# Mutating an antibody Fv against a CHRD domain

The target is a CHRD domain-containing protein from a Balneolaceae bacterium: MKKITIAFTLSFIISMAGFGQATYNVALTGIEHVPPVGTPAFGNLEVWFDSDTLYVRGTFTDLVGQYWAGHIHFGEPGKTGNRLFRLKADLNENQREGSFHESENKFALRPAQRQALRNGNLYIVISSHRHQMGEIRGQIPRM

The starting antibody Fv: VH: EVQLVESGGGLVQPGGSLRLSCAASGFTFTSYSMHWVRQAPGKGLEWVGLIIPDDGYTIYDPKFQDRATISADNSKNTAYLQMNSLRAEDTAVYYCARLKGKRFDYWGQGTLVTVSS VL: DIQMTQSPSSLSASVGDRVTITCRASRDIDDFLNWYQQKPGKAPKVLIYYADDLAEGVPSRFSGSGSGTDYTLTISSLQPEDFATYYCLQYDFYPLTFGQGTKVEIK

The two are predicted to dock like this:
């Protein structure tokens, strides 16, 4: 057995029923932000890649500031990088929680972006009025 | 129905102060940031600052930081703009506006402040 | 501060004309740009947010485009009610900053 197979035990792949793609969970937390942010906010997202397209769905709660934006960035874990894609969120009345739907959050990747995904060098950030550079962050796993 | 009503405008001498009010109704006041935007006669729009009434967090354009205070009284659903050391260039219509999502979706009618001897 | 340079400052047009108004940001604002319409004596009204998303109740003759630093508002067929002043606003970073405005007048 190759060491590559052992390394992929870090991947948590969830097969969709029948014809689904592998779906990866991405937790967004303040601790993962660079620099870290003290916040109760949490994102519970699912991400998958199908053909040439990256999809995002899920929810976030308890932002200390009202929602500002969500983005996918280039960057290694623990590093920062350029904004790549803007996410579209449906917000609750208080604007401190919301959801992403895959019908509005699908992103065709160019070759360099696809390679970044393979290398685990994409991350998601949600920013708020109090944390415009970002409140919670999560690394998209290699796929 | 959402309404924002500014008041407190009028004639003020240079060096004076004013306190504008923005009374809100028809929505949950603490759920949205409230912004002050002004417009000198015949001129463009200028952002002054904001308050998030839920926690009292404020942000100002630096040019107003030293002489403007934005506050809110959540029991009255009202935001305030206090400006001191007024000058002739502060003559403007002052609007309050609600930010929902990514846009100012409701504005008040504005209140005129005239700074003149 | 992010400067917003709006062009032209004014224009004259006839009903039915196609009108374009541009806005340039002094740095990349990642589509955090709105367009507002203001009629004399009235408060502004949002037309476009996120550079190209049409606000509720706004006629489809209005459209937004652009990215990065360069953004455009287009009115595909000018109507009598469209004679007004138009402003762009960036909201990527505080302080929020408006363009200086474009007055669209009847020819």
């Amino acid at each position: 057995m190759k060491k590559i197979t052992i390394a992929f035990t870090l991947s948590f792949i969830i097969s969709m029923a029948g014809f689904g793609q592998a779906t990866y969970n991405v937790a967004l937390t303040g601790i993962e932000h660079v620099p870290p942010v003290g916040t109760p906010a949490f994102g519970n997202l699912e991400v998958w890649f199908d053909s040439d397209t990256l999809y995002v769905r899920g929810t976030f709660t308890d932002l200390v500031g009202q929602y500002w934006a969500g983005h996918i960035h280039f960057g290694e874990p623990g590093k920062t990088g350029n904004r790549l894609f803007r996410l579209k969120a449906d917000l609750n009345e208080n604007q401190r929680e919301g959801s992403f739907h895959e019908s509005e959050n699908k992103f065709a990747l160019r070759p360099a972006q696809r390679q970044a995904l393979r290398n685990g060098n994409l991350y998601i950030v949600i920013s708020s009025h109090r944390h415009q550079m970002g409140e919670i962050r999560g690394q998209i796993p290699r796929m | 129905e959402v309404q924002l009503v500014e008041s407190g405008g009028g004639l003020v001498q240079p060096g004076g102060s004013l306190r504008l009010s923005c009374a809100a109704s028809g929505f949950t006041f603490t759920s949205y940031s409230m912004h002050w935007v002004r417009q000198a006669p015949g001129k463009g729009l200028e952002w002054v600052g904001l308050i998030i009434p839920d926690d009292g967090y404020t942000i100002y354009d630096p040019k107003f930081q030293d002489r403007a205070t934005i506050s809110a009284d959540n029991s009255k659903n009202t935001a305030y703009l206090q400006m001191n050391s007024l000058r002739a260039e502060d003559t403007a219509v002052y609007y309050c506006a609600r930010l929902k999502g990514k846009r100012f979706d409701y504005w008040g009618q504005g209140t005129l402040v005239t700074v003149s001897s | 501060d992010i400067q917003m340079t709006q062009s032209p400052s004014s224009l004259s047009a006839s009903v039915g004309d196609r009108v374009t108004i541009t806005c340039r940001a002094s740095r990349d604002i990642d589509d955090f740009l709105n367009w507002y319409q203001q009629k004399p004596g009235k408060a502004p009204k949002v037309l476009i947010y996120y550079a190209d998303d049409l606000a509720e109740g706004v006629p489809s003759r209005f459209s937004g485009s652009g990215s990065g630093t360069d953004y455009t508002l287009t009115i595909s067929s000018l109507q009598p009610e469209d004679f007004a002043t138009y402003y762009c606003l960036q909201y990527d970073f505080y302080p929020l900053t408006f363009g200086q405005g474009t007055k669209v007048e009847i020819k």

The target site spans strand residues W68–H71 and L84–R86, and loop residues V64–Q66, R83, K88, L91, E93–R96, H129, R130, Q132 and M133. Numbering is sequential along each chain. Binder residues are marked VH or VL. All structures and binding outcomes here are computed, and none has been tested by experiment.

## Trial 1: VL F32→L/Y50→K

The starting design has no reliable pose, so the contacts of these aromatics in CDR-L1 and CDR-L2 are unknown. In which direction does VL F32→L/Y50→K push binding?

Prediction: Downward. The pose remains uncertain, so contacts cannot explain the drop. The starting design stays.

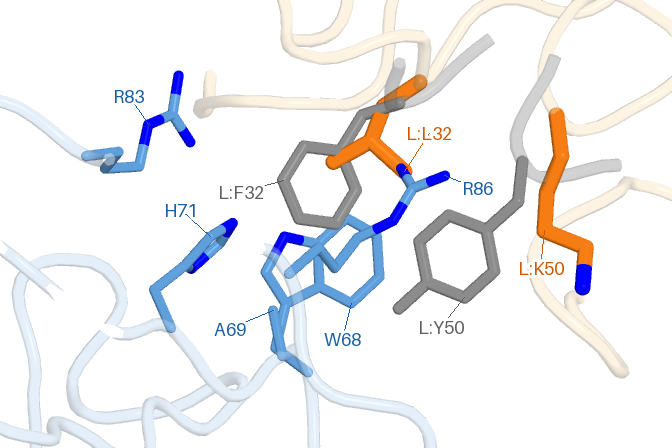
VL F32→L/Y50→K with target W68, H71 and R86, showing old side chains in gray, new ones in orange and target residues in blue. These views use one predicted model apiece and draw its polar contacts as dashes; the text counts only contacts that most of the models share.

## Trial 2: VH D55→P/VL F93→N

These residues, in CDR-H2 and CDR-L3, also lack dependable contacts. Is the VH D55→P/VL F93→N variant an upgrade or a downgrade for binding?

Prediction: A downgrade. Proline restricts the backbone and asparagine removes a ring, but without a settled pose neither can be blamed. Both are dropped.

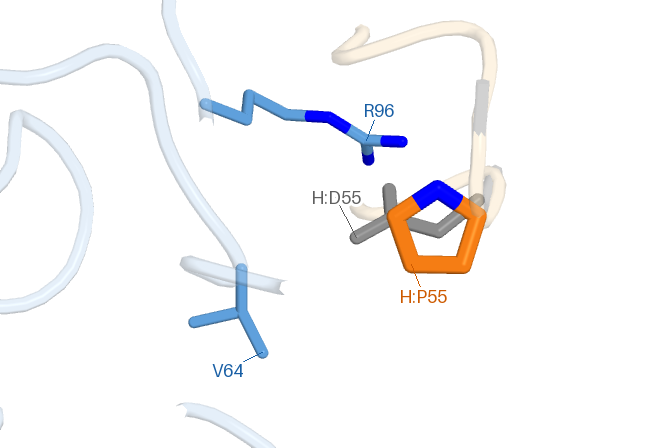
VH D55→P with target V64 and R96, the old binder overlaid on the new pose.

## Trial 3: VH Y57→F

This mutation removes a hydroxyl from a CDR-H2 residue whose partners are unknown. Is it true that VH Y57→F would leave binding unaffected?

Prediction: No, binding would rise. A credible pose emerges, with VH F57 against target R130. An aromatic face suits arginine's flat, charged end, though why losing the hydroxyl helps is unclear. This becomes the best design so far.

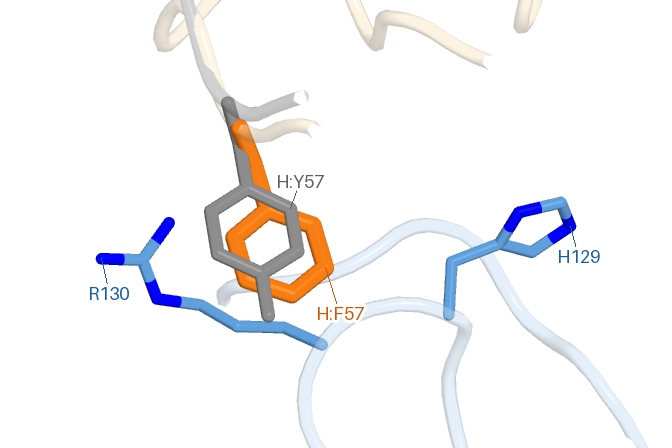
VH Y57→F with target H129 and R130.

## Trial 4: VH F57→W/VL D31→H

VH F57 rests on target R130, while VL D31 in CDR-L1 grazes target R86. Any binding penalty from VH F57→W/VL D31→H?

Prediction: Yes, a large one. The pose becomes unreliable. Tryptophan may be too bulky, or the lost negative charge may matter near R86; the pair cannot separate these possibilities. Neither mutation is kept.

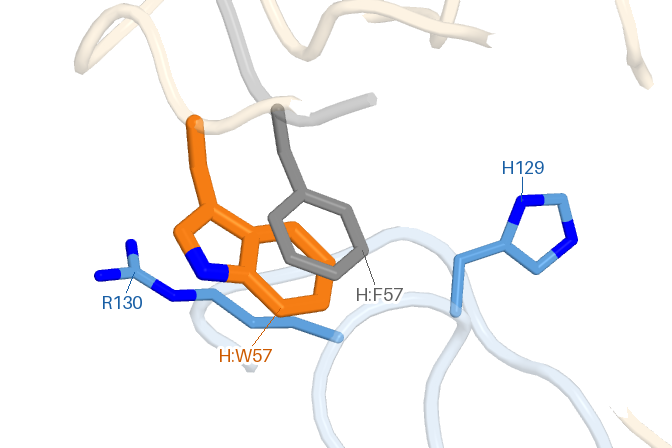
VH F57→W with target H129 and R130.

## Trial 5: VH D54→P

VH D54 in CDR-H2 forms a salt bridge with target R96. If VH D54→P were the only difference from the best design so far, would binding remain the same?

Prediction: No, it would decrease sharply. The binder has no clear placement. Proline cannot pair with arginine and may also distort the loop, so D54 stays.

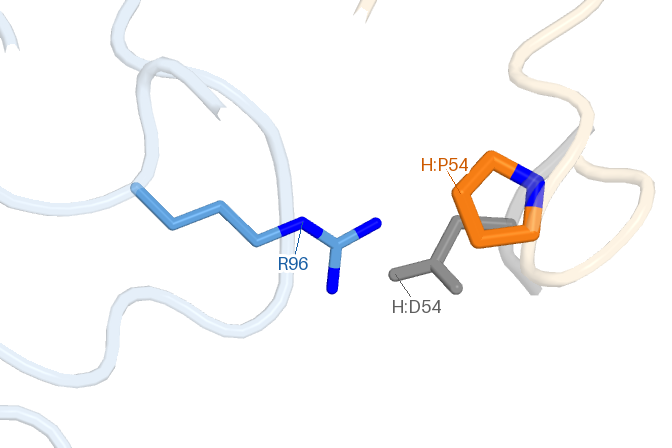
VH D54→P with target R96.

## Trial 6: VL D30→N

VL D30 in CDR-L1 hydrogen-bonds to target H71, leans on R83 and makes a backbone hydrogen bond with R86. In which direction does VL D30→N push binding?

Prediction: Steeply downward. No trustworthy pose survives, and the mutation is discarded. Asparagine has a similar shape but no charge and different hydrogen bonding, so it may fail to maintain the link to H71 on which this design seems to rely.

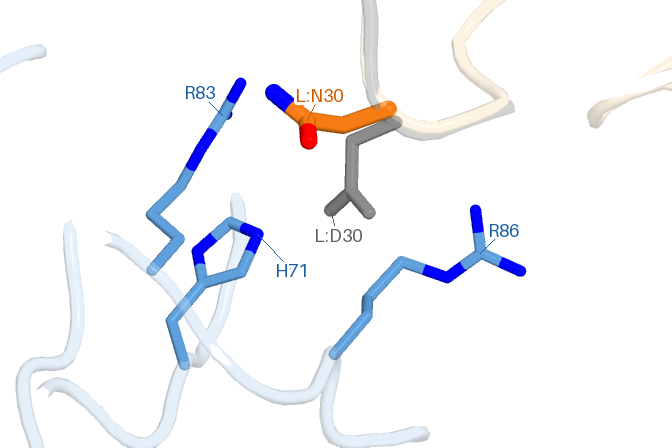
VL D30→N overlaid on the earlier design's pose, with target H71, R83 and R86.

## Trial 7: VH D55→G/VL F93→L

VH D55 forms a salt bridge with target R130, and VL F93 lies against target Q132 and M133. Is VH D55→G/VL F93→L an upgrade or a downgrade for binding?

Prediction: A large downgrade. The pose is again uncertain. As in trial 2, the acid and the ring disappear together, so either or both may be needed. The originals stay.

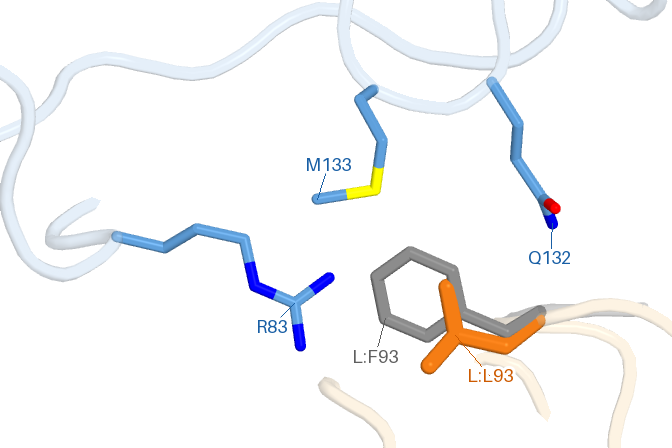
VL F93→L overlaid on the earlier design's pose, with target R83, Q132 and M133.

## Trial 8: VL D31→Y/F32→I

VL D31 only brushes target R86, whereas VL F32 sits against target A69, H71 and R86. Is it true that VL D31→Y/F32→I would leave binding unaffected?

Prediction: No, binding would drop heavily. No firm contacts can be assigned, and the pair is rejected. Branched isoleucine may fit histidine and arginine less well than a flat ring, but losing D31 could also contribute.

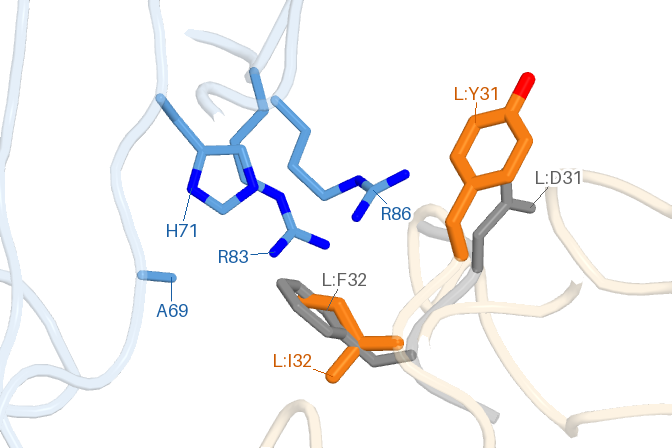
VL D31→Y/F32→I with target A69, H71, R83 and R86.

## Trial 9: VL D30→M/F32→Y

VL D30 hydrogen-bonds with target H71 and R86 and touches R83; VL F32 contacts target A69, H71 and R86. Any binding penalty from VL D30→M/F32→Y?

Prediction: None; it's a large bonus. VL M30 lies along target R83 and F85, while VL Y32 hydrogen-bonds to H71 and rests against H71 and R86. Elsewhere, VL D53 gains a salt bridge with target K88, VL Y94 meets H129, and VH T28 hydrogen-bonds to E93.

Tyrosine plausibly takes over the H71 bond, freeing position 30 for nonpolar contact. That would fit trial 6, where F32 had no hydroxyl to compensate. Neither mutation is tested alone, and both carry forward.

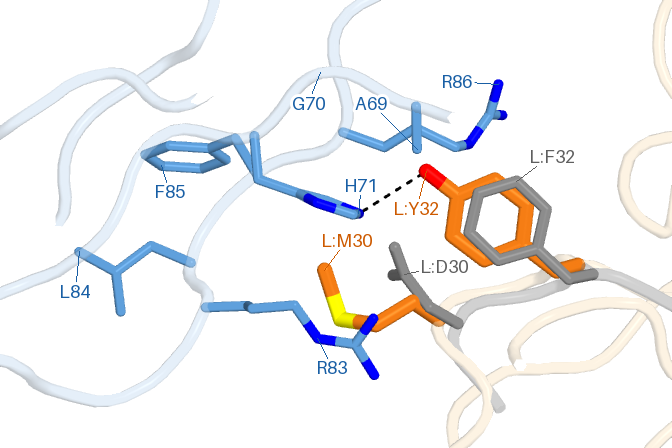
VL D30→M/F32→Y with target H71, R83, F85 and R86.

## Trial 10: VL Y91→T

VL Y91 in CDR-L3 makes only marginal contact with target W68. If VL Y91→T were the only difference from the best design so far, would binding remain the same?

Prediction: No, it would increase. Threonine is just as marginal at W68, so local contacts offer no explanation. However, VH S31 now meets target N94 and the VH G101 backbone hydrogen-bonds to Q95; perhaps the smaller residue lets the Fv settle differently. T91 is kept.

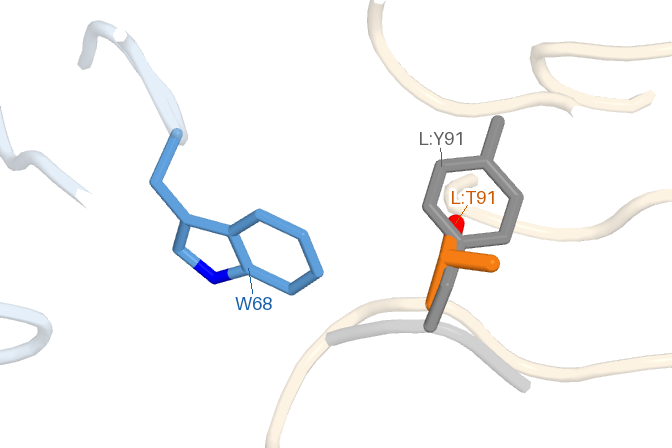
VL Y91→T with target W68.

## Trial 11: VH I52→Q/VL Y94→F

VH I52 in CDR-H2 touches target H129. VL Y94 in CDR-L3 contacts target W68, H129 and Q132, with a hydrogen bond to H129 and a backbone one to Q132. In which direction does VH I52→Q/VL Y94→F push binding?

Prediction: Upward. VH Q52 contacts target G65 and H129 and hydrogen-bonds to the Q66 backbone. VL F94 keeps the ring contacts without the hydrogen bonds. VH S33 gains hydrogen bonds to target Q66 and H129, and VH L50 reaches H129, although VH S31 loses its backbone bond to Q66.

The reorganized polar network may suit these loops better, but the credit belongs to the pair. Both carry forward.

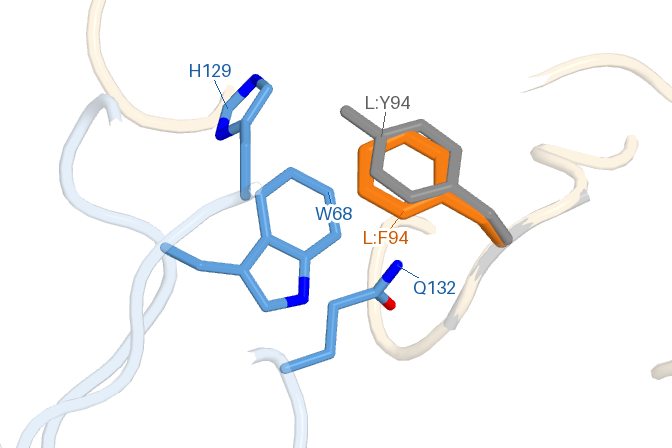
VL Y94→F with target W68, H129 and Q132.

## Trial 12: VL Y50→Q

VL Y50 lies against target R86 and K88. Is VL Y50→Q an upgrade or a downgrade for binding?

Prediction: Neither; a sideways move. Glutamine only skims those residues, but VL D31 gains a salt bridge and VL M30 a backbone hydrogen bond with R86. These may offset the lost ring contact. Y50 stays.

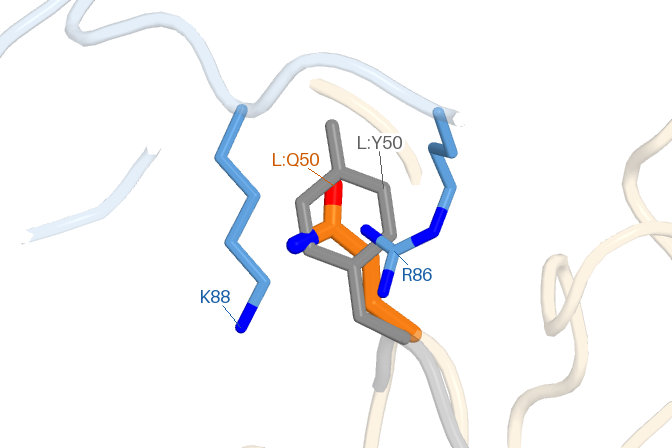
VL Y50→Q with target R86 and K88.

## Trial 13: VL D28→E

VL D28 in CDR-L1 sits at the fringe of target R83. Is it true that VL D28→E would leave binding unaffected?

Prediction: Yes, essentially unaffected. The longer acid still only grazes R83, suggesting that extra reach offers little here. D28 stays.

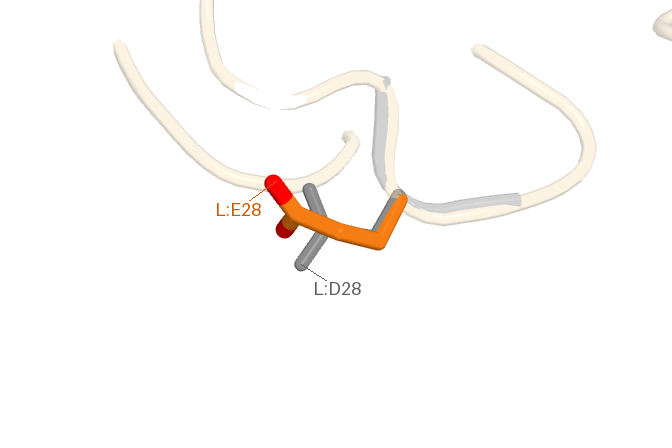
VL D28→E, with no target residue close enough to be drawn.

## Trial 14: VH S31→G

VH S31 in CDR-H1 touches target E93 and N94 and makes a backbone hydrogen bond with Q95. Any binding penalty from VH S31→G?

Prediction: None, and no bonus either. Glycine loses the E93 and N94 contacts but keeps the backbone bond, which is probably the more useful interaction. The best design so far is unchanged.

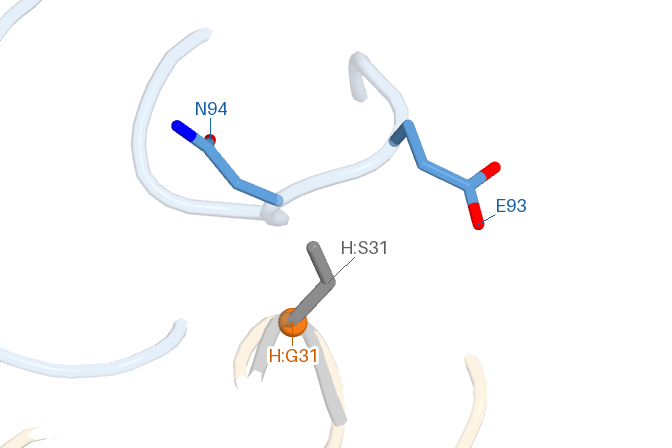
VH S31→G with target E93 and N94.

## Trial 15: VH S33→E/VL F94→Y

VH S33 in CDR-H1 hydrogen-bonds to target Q66 and H129, while VL F94 contacts target W68, H129 and Q132. If VH S33→E/VL F94→Y were the only difference from the best design so far, would binding remain the same?

Prediction: No, it would decrease. VL Y94 restores its hydrogen bonds to H129 and Q132. VH E33 bonds to H129 but loses Q66, and the VH S31, Y32 and L50 contacts with target N94, Q95 and H129, respectively, disappear. VH D55 gains a salt bridge to target R96, and VL D28 a backbone bond to R83.

Glutamate and tyrosine may crowd the space around H129, though neither is isolated. Both are dropped.

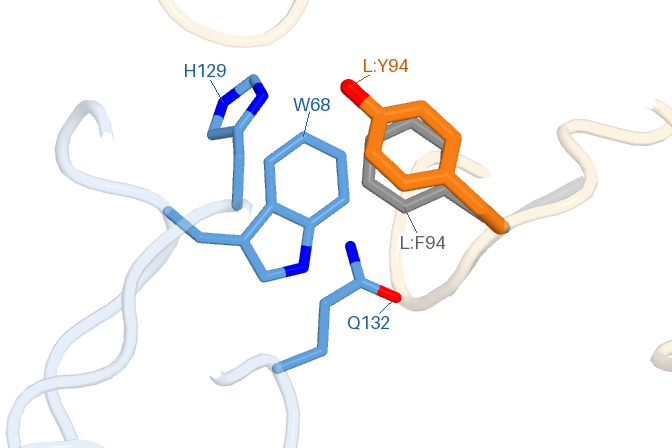
VL F94→Y with target W68, H129 and Q132.

## Trial 16: VH G101→R

VH G101 in CDR-H3 hydrogen-bonds to target Q95 through its backbone. In which direction does VH G101→R push binding?

Prediction: Nowhere; it stays about level. Arginine loses that bond and only brushes target L91 and Q95. Gains elsewhere, including VH L99 against target W68 and a VH D55 salt bridge to R96, may balance losses such as the VH S33 hydrogen bond to Q66. G101 stays.

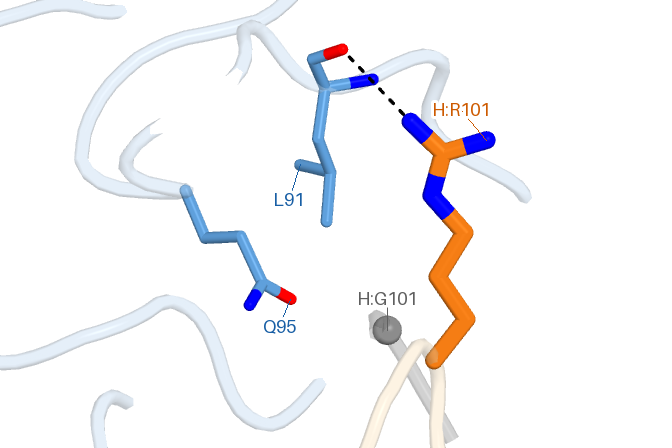
VH G101→R with target L91 and Q95.

## The final design

The best design overall comes from trial 11 and carries VH I52→Q/Y57→F and VL D30→M/F32→Y/Y91→T/Y94→F. Its modelled interface is confident, and its predicted binding is far better than the start's.

Its sequence: VH: EVQLVESGGGLVQPGGSLRLSCAASGFTFTSYSMHWVRQAPGKGLEWVGLIQPDDGFTIYDPKFQDRATISADNSKNTAYLQMNSLRAEDTAVYYCARLKGKRFDYWGQGTLVTVSS VL: DIQMTQSPSSLSASVGDRVTITCRASRDIMDYLNWYQQKPGKAPKVLIYYADDLAEGVPSRFSGSGSGTDYTLTISSLQPEDFATYYCLQTDFFPLTFGQGTKVEIK

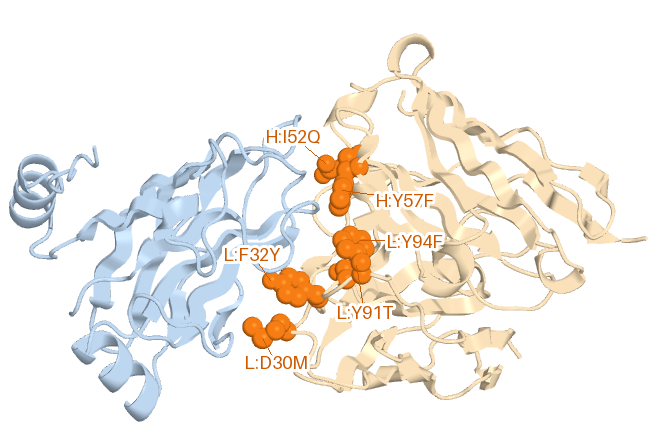
The final complex, with the target pale blue, the binder pale orange and side chains that differ from the start as orange spheres.

## What this target wants from a binder

The predictions favor acids and flat rings against this arginine-rich surface. VH D54 and D55 pair with target R96 and R130, and VL D53 and D92 with K88 and R83. VH F57 covers target R130, VL F93 meets Q132, and VL F94 lies against W68, H129 and Q132.

Along the target's strands, they favor nonpolar VL M30 beside F85 together with VL Y32, whose hydroxyl can bond to H71. Near target Q66 and H129, they favor neutral polar side chains, VH S33 and Q52. At VL 91, small threonine is preferred to tyrosine. The substitutions tried alone at VH 31, VH 101, VL 28 and VL 50 make little predicted difference.

The clearest changes to avoid are proline at VH 54 and asparagine at VL 30 alongside F32. Replacing the rings at VL 32 or 93 with nonaromatic residues, removing VH D55 or VL D31, and enlarging VH 33 or 57 also look unfavorable, but that evidence comes only from paired mutations.